Substitutions in a nanobody designed against a bacterial DUF1844 domain-containing protein

The starting design is a 113-residue nanobody (VHH) that sits against a helical surface of the target, a bacterial DUF1844 domain-containing protein, largely through its CDR1 loop. All structures and binding outcomes described here are computed, and none has been measured. Residues are numbered sequentially along each chain, without an antibody numbering scheme.

Target sequence: MDAKEEVLNREKESEENSKKRESENQIPPLKMSFSLFISSLGMQALMHLGEIVNPLTNKKEQDLKQAKQTIDILEILEQKTKGNLDKDEEQMLKNLLYEVMMKYVEKNK

Starting design: QVQLVESGGGLVQPGRSLRLSCAASGYYLGLFDVAWYRQAPGKQRELVASITYGGSTNYADSVKGRFTISRDNGKNTVYLQMNSLKPEDTAVYYCNVPEIDYWGQGTQVTVSS

A model of the two together, with the target as the first chain:
């Protein structure tokens, strides 16, 4: 009963949020959002950390110099965007930085 | 650049299983909640299962105990394991990232004797 209500409420909220975003954004032709932008950097960092396969080669490969450079970019973004992100964006960037930094420490001996 | 691609659909007999995959390219899917929806002909799209970035799962009552959503962040992929399939599971299945309103093209699942 509670799970059924929760699933239904999530569906309603998801549909409403989608329509609301479309209405507010009227003309986003490409729609690169900040969330997509940092998630693409996150994928690059994690691929260089050897944590995600490269979809073109199906291989995990490690380049800690490139990983560090991408992590540094993410840290700069965190500083420069402080106070200017919505709740979801801020939490996403925080979660990503935690993950990539932890993996970097693990891999960098 | 940015894509979300479903695969794994097909024609199967009742009682059989299928595993659907939802693979992202161009961005790290592990930062996002992901949902599977389905749409039968002439019906509205309905939520089937969801998984949060933290791993919490939810299911529609009609699929509880038969379907399992999971994620493999190392492959940048979310899965829907569908067991004990029934004719009423016949639909196009869509993968969705609600936070950015991103949808794949869908994969057809047909359960028929």

In CDR1, Tyr27 lies against target Leu36, Ser39 and Ser40. Tyr28 packs against target Met43, Leu46 and Ile52, hydrogen bonds to target Glu99, and makes a main-chain hydrogen bond with target Ser39. Leu31 contacts target Ser39, Met92 and Leu96, and Phe32 contacts target Ser35, Ser39 and Met92. Ile100 of CDR3 rests on target Leu36, while framework Gly74 forms a backbone hydrogen bond with Val53 in a target loop. Every substitution below is in the nanobody. Each mutant is built on and compared with the working design, meaning the best one so far, initially the starting design.

The mutant Leu31Ala/Glu99Lys improves predicted binding. The nanobody's Glu99, in CDR3, only grazes target Met92, whereas lysine reaches target Asp88 and forms a salt bridge, replacing a negative charge with one complementary to this acidic residue. Ala31 gives up the contact with target Ser39 but keeps Met92 and Leu96. The pose shifts, and Tyr28 now also touches target Leu96. Either the charge pairing or the smaller side chain could be responsible, and both substitutions enter the working design.

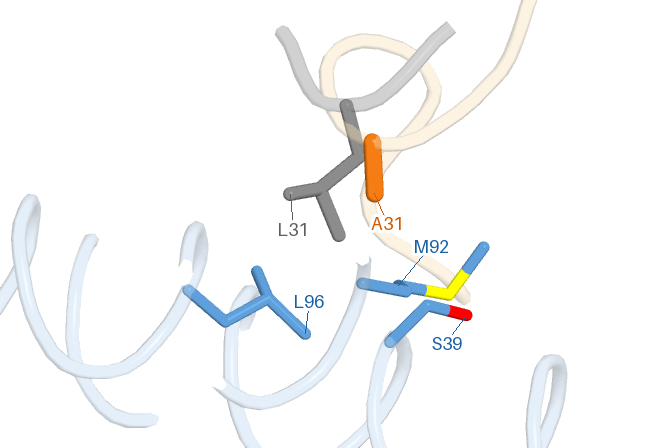
Leu31Ala beside target Ser39, Met92 and Leu96, with the old side chain in gray, the new one in orange and target residues in blue. Dashes in these pictures mark polar contacts in a single prediction; a bond that most other predictions lack is treated as absent in the text.

With Ala31Leu/Phe32Tyr, predicted binding is reduced. Leucine recovers its contact with target Ser39, and Tyr32 hydrogen bonds to the backbone of target Ser35 while still packing against Ser39 and Met92. In the shifted pose, Tyr28 gains a further backbone hydrogen bond to target Ser39 but loses Leu96. Two enlarged neighbors may hold CDR1 in a less favorable position, despite the added hydrogen bonds.

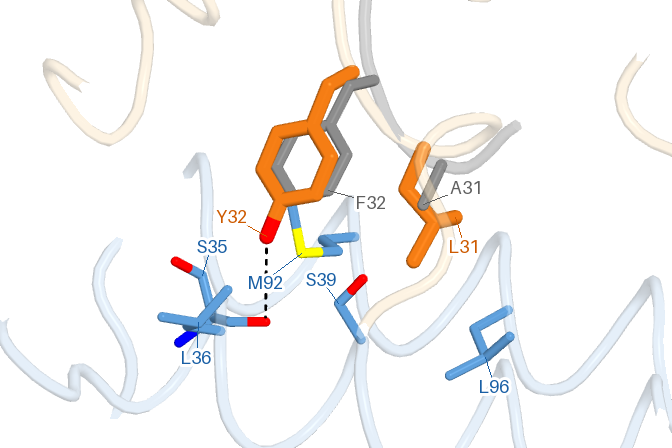
Phe32Tyr and Ala31Leu with target Ser35, Leu36, Ser39, Met92 and Leu96.

Tyr28Leu/Ala31Phe greatly reduces predicted binding. The mutant cannot be placed reliably on the target, so its contacts are unknown. Leucine lacks both the broad ring that lies among target Met43, Leu46, Ile52 and Leu96 and the hydroxyl suited to target Glu99. Phenylalanine may also be too bulky for the space that Ala31 occupies beside target Met92 and Leu96.

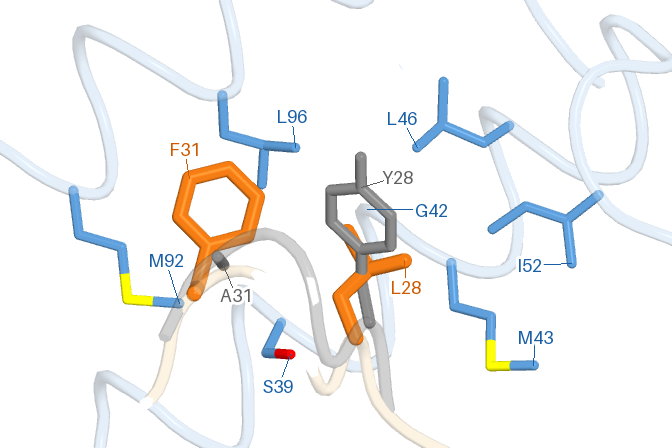
Tyr28Leu and Ala31Phe with target Ser39, Gly42, Met43, Leu46, Ile52, Met92 and Leu96.

For Phe32Glu/Tyr53His, predicted binding falls sharply, and no dependable pose emerges. Phe32 packs against target Ser35, Ser39 and Met92, whereas Tyr53 of CDR2 only brushes target Gln91 and Asn95. The likelier cause is therefore glutamate, whose charge would be costly to bury against methionine, although the two substitutions are not separated.

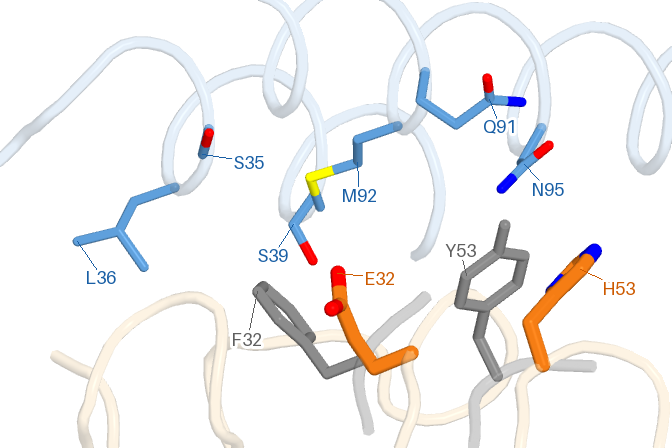
Phe32Glu and Tyr53His with target Ser35, Leu36, Ser39, Gln91, Met92 and Asn95.

The CDR3 mutant Lys99Gly/Ile100Tyr shows a large reduction in predicted binding. Glycine makes no persistent target contact, so both the packing and the salt bridge with target Asp88 disappear. Tyr100 still lies on target Leu36, which Phe32 now reaches too, and Tyr28 adds a backbone hydrogen bond to target Ser39. These gains do not compensate. Losing the side chain at 99, a more flexible loop and a poorer fit at 100 could all contribute.

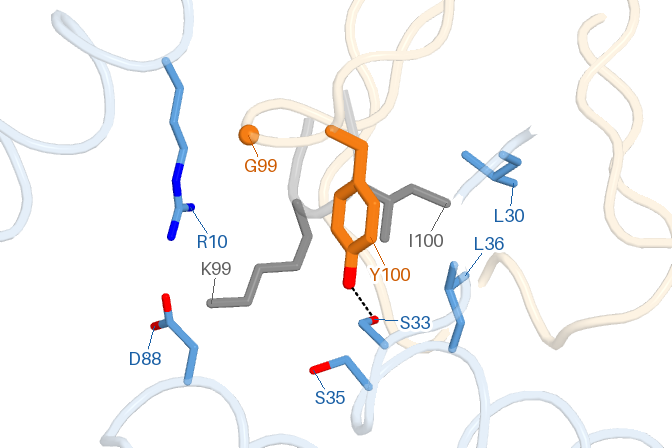
Ile100Tyr and Lys99Gly with target Arg10, Leu30, Ser33, Ser35, Leu36 and Asp88.

Predicted binding is reduced in Phe32Leu/Tyr53Asp. Leu32 keeps target Met92 but no longer packs against Ser35 or Ser39, and Asp53 retains only a faint contact with target Asn95. The pose moves, again giving Tyr28 the extra backbone hydrogen bond to target Ser39. A flat ring at 32 may span the two target helices better than a branched aliphatic side chain does.

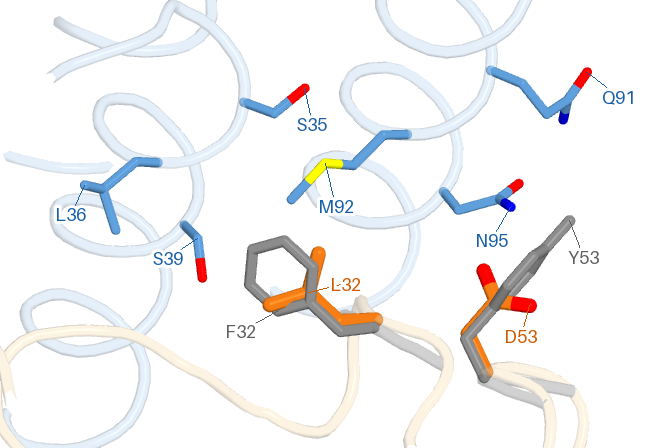
Phe32Leu and Tyr53Asp with target Ser35, Leu36, Ser39, Gln91, Met92 and Asn95.

Gly54Asp/Tyr102Ile gives improved predicted binding. Position 54, in CDR2, has no lasting contact with the target before or after the change. At the end of CDR3, isoleucine takes over the packing of tyrosine against Leu30 in a target loop. Isoleucine is a reasonable partner for leucine, but the contacts do not explain the gain. Both substitutions are carried into the working design.

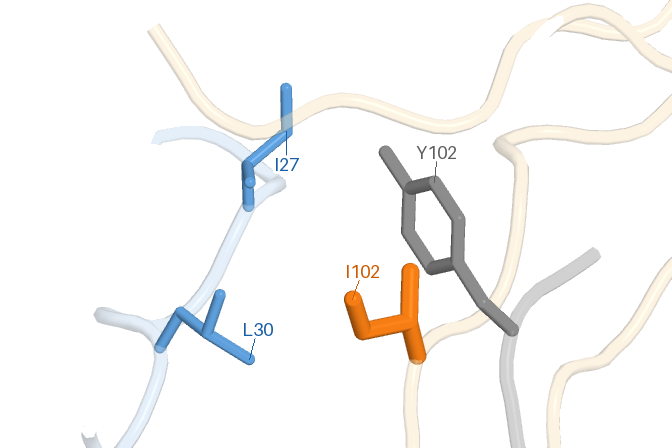
Tyr102Ile with target Ile27 and Leu30.

In Tyr28His/Ile100Leu, predicted binding is strongly reduced. His28 preserves the hydrogen bonds to the target's Ser39 backbone and Glu99, and still packs against Met43 and Leu46, but it loses the packing with Ile52, Leu96 and Glu99. Leu100 remains on target Leu36. The pose shifts, and Ala31 comes away from target Met92. Since the hydrogen bonds survive, the result suggests that this site also needs the larger hydrophobic surface of tyrosine.

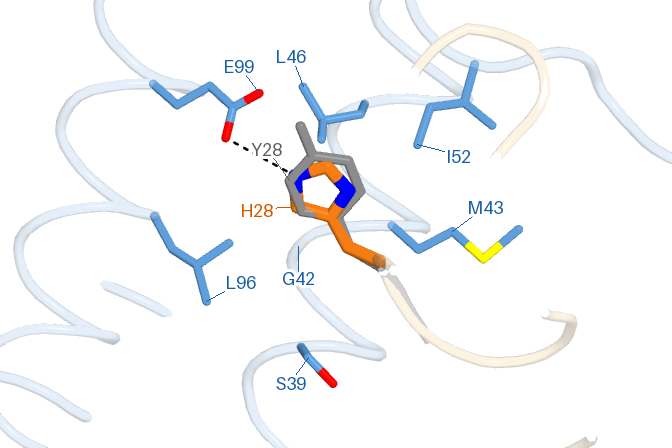
Tyr28His with target Ser39, Gly42, Met43, Leu46, Ile52, Leu96 and Glu99.

A large loss of predicted binding follows from Tyr27Phe/Tyr28Arg, for which the modelled placement is unreliable. Phenylalanine retains the ring that lies on target Leu36 and Ser39, making it the milder change. Arginine could in principle pair with target Glu99, but it would bring a flexible, charged side chain into a mostly hydrophobic site, and is the more probable source of the loss.

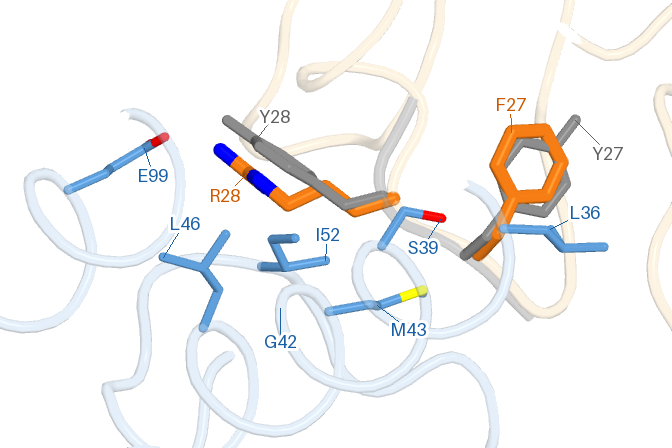
Tyr28Arg and Tyr27Phe, with the mutant laid onto the earlier design's pose, beside target Leu36, Ser39, Gly42, Met43, Leu46, Ile52 and Glu99.

Ala31Ser/Lys99His reduces predicted binding. Ser31 touches target Met92 but not Leu96, and His99 packs against target Asp88 without forming the salt bridge. The pose changes, and Tyr28 picks up the additional backbone hydrogen bond to target Ser39. A polar hydroxyl probably suits the methionine and leucine surface less well than alanine does, and the mostly neutral histidine may add to the loss.

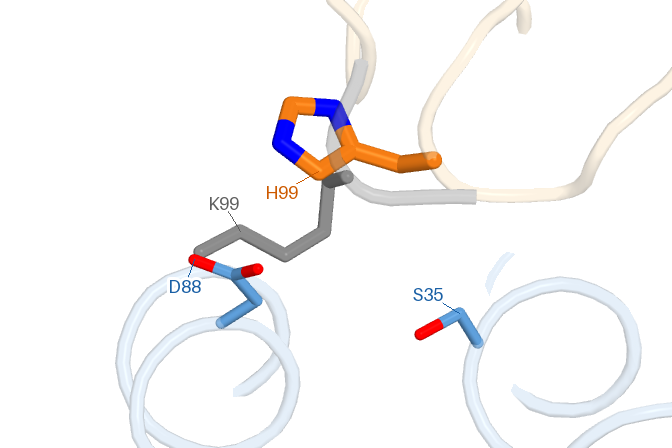
Lys99His with target Ser35 and Asp88.

Predicted binding drops steeply with Gly26Gln/Tyr28Asn, and the complex has no well-defined pose. Gly26 lies at the start of CDR1, lightly touching target Ser40 and Met43, where glutamine might crowd the target or alter the loop. Asparagine is too short and polar to be expected to replace the packing of the Tyr28 ring. Four different replacements at 28 have now accompanied large losses, which implicates this position even though each had a partner substitution.

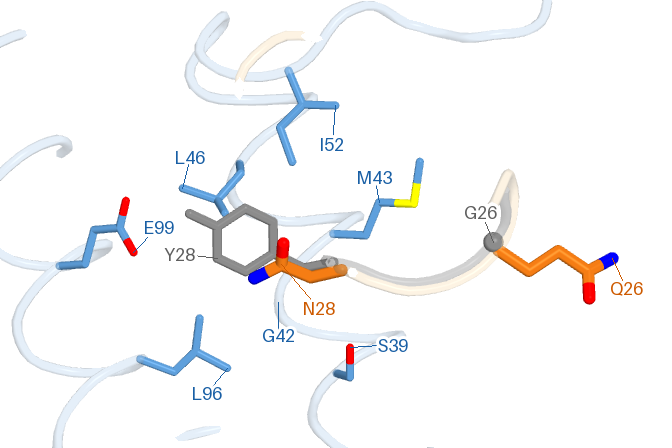
Tyr28Asn and Gly26Gln with target Ser39, Gly42, Met43, Leu46, Ile52, Leu96 and Glu99.

The mutant Ile100Thr/Ile102Lys has greatly reduced predicted binding. Thr100 still contacts target Leu36 but offers less hydrophobic surface. Lys102 exchanges packing on target Leu30 for glancing contacts with Leu30, Lys31 and Leu36. As the pose shifts, framework Val2 loses target Leu36, although Tyr28 gains the extra backbone hydrogen bond to target Ser39. Poorer coverage of the two leucines is a plausible cause, perhaps compounded by repulsion from target Lys31.

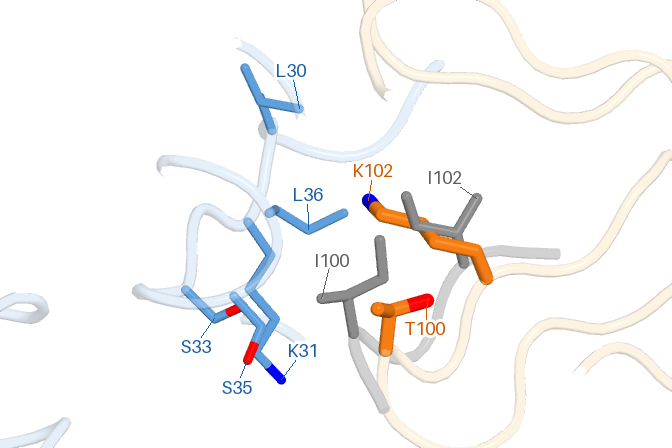
Ile100Thr and Ile102Lys with target Leu30, Lys31, Ser33, Ser35 and Leu36.

With Tyr27Ala/Lys99Ser, predicted binding is much reduced. Alanine loses the packing of tyrosine on target Leu36 and only skims Ser39 and Met43. Serine loses the interaction with target Asp88 and finds no stable alternative. The nanobody moves, and both Val2 and Ile102 leave target Leu30. Shortening two contact residues at once appears to loosen the adjoining interface as well.

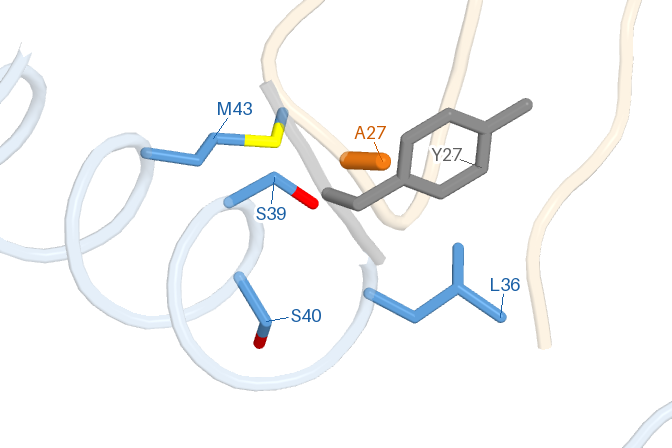
Tyr27Ala with target Leu36, Ser39, Ser40 and Met43.

Phe32Tyr/Lys99Leu lowers predicted binding. Tyr32 keeps the packing partners of phenylalanine and adds hydrogen bonds to target Ser39 and to the backbone of target Ser35 and Leu36. Leu99 packs against target Arg10 and Asp88, with no salt bridge. Both mutants containing Tyr32 thus gain hydrogen bonds yet fare worse. The hydroxyl may be awkward to accommodate, though the lost charge pairing could also matter here.

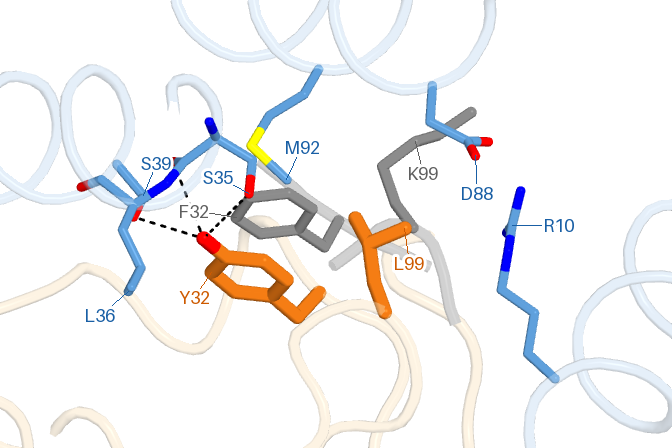
Phe32Tyr and Lys99Leu with target Arg10, Ser35, Leu36, Ser39, Asp88 and Met92.

For Phe32His/Ile102Asp, predicted binding is improved. His32 no longer packs against target Ser35, but it keeps Ser39 and Met92 and hydrogen bonds to Ser39. Asp102 stays in contact with target Leu30, and Tyr27 regains its contact with target Ser40. A compact ring with its own polar atoms may suit this boundary between serine and methionine. Aspartate might benefit from nearby target Lys31, but no salt bridge is seen. Neither substitution can be credited alone, and the working design takes both.

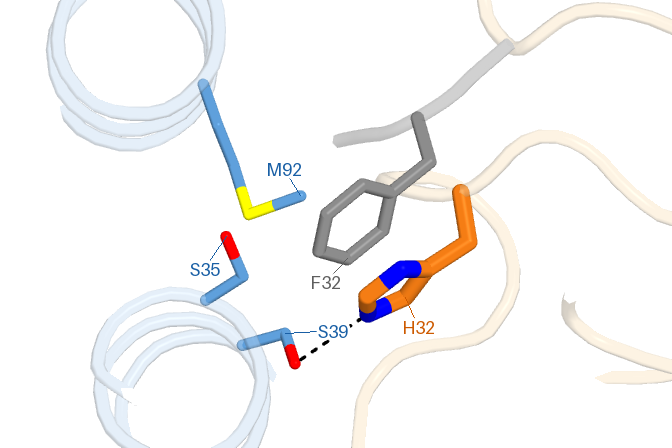
Phe32His with target Ser35, Ser39 and Met92.

Asn58Ser/Lys99Leu leaves predicted binding essentially unchanged. In CDR2, Ser58 loses the marginal contact of asparagine with target Leu8. Lys99 in the current working design packs against target Ser35 and Asp88 without a salt bridge, and leucine reproduces both contacts. In this setting, side-chain packing at 99 seems to matter more than charge. Neither substitution is retained.

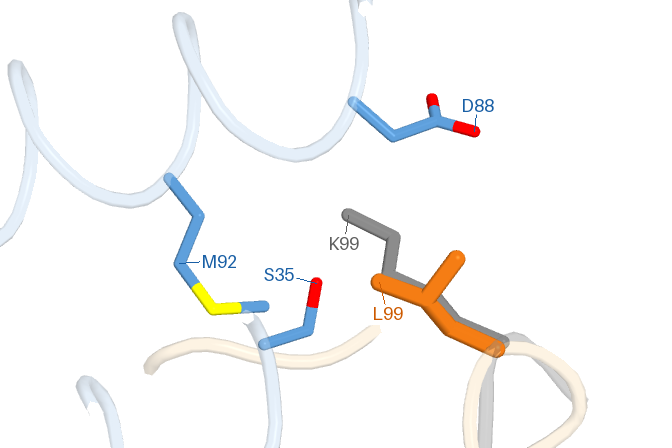
Lys99Leu, with the old binder laid onto the new pose, beside target Ser35, Asp88 and Met92.

The best design overall is the starting nanobody with Leu31Ala/Phe32His/Gly54Asp/Glu99Lys/Tyr102Asp. Its predicted binding is greatly improved over the start, and its interface is modelled with confidence.

Final design: QVQLVESGGGLVQPGRSLRLSCAASGYYLGAHDVAWYRQAPGKQRELVASITYDGSTNYADSVKGRFTISRDNGKNTVYLQMNSLKPEDTAVYYCNVPKIDDWGQGTQVTVSS

Besides the contacts already described, this design lies along the target's N-terminal helix. Nanobody Asp33 and Thr52 pack against target Val7, Pro98 against target Arg10 and Glu11, and Ser50 hydrogen bonds to target Glu11. Asn96, Asp101 and Trp103 hydrogen bond to target Ser14. Salt bridges join nanobody Asp101 to target Arg21 and nanobody Arg45 to target Glu22. None of these nanobody positions was varied, so their individual importance is untested.

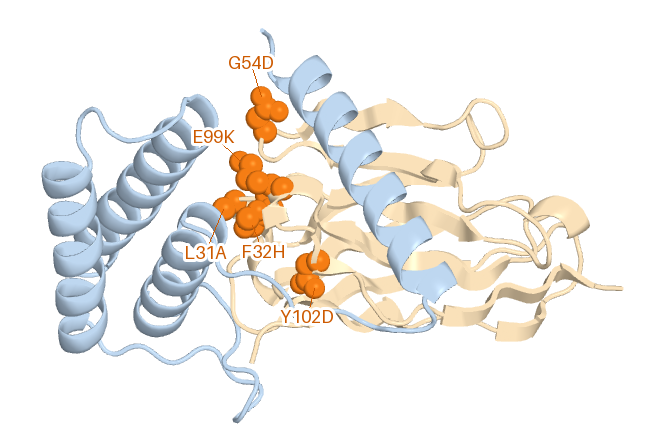
The whole final complex, with the target in pale blue, the nanobody in pale orange and side chains that differ from the start as orange spheres.

Against this target, the predictions most clearly favor tyrosine at nanobody position 28, packed among target Met43, Leu46, Ile52 and Leu96 and hydrogen bonded to target Glu99. They also favor Tyr27 and Ile100 over target Leu36, a small nonpolar residue at 31 against target Met92 and Leu96, and a compact ring at 32, with histidine reaching target Ser39 in the best design. Position 99 is best served by a side chain large enough to pack against target Asp88, with lysine and leucine comparable in the final setting. Position 102 accepts isoleucine or aspartate against target Leu30. Substitutions to avoid, with the caution that all were examined in pairs, are replacement of Tyr28, truncation at 27 or 99, bulk or polarity at 31, glutamate, leucine or tyrosine at 32, replacement of Ile100, and lysine at 102. Additional hydrogen bonds do not by themselves improve predicted binding, and the favored designs keep the hydrophobic packing of CDR1 intact.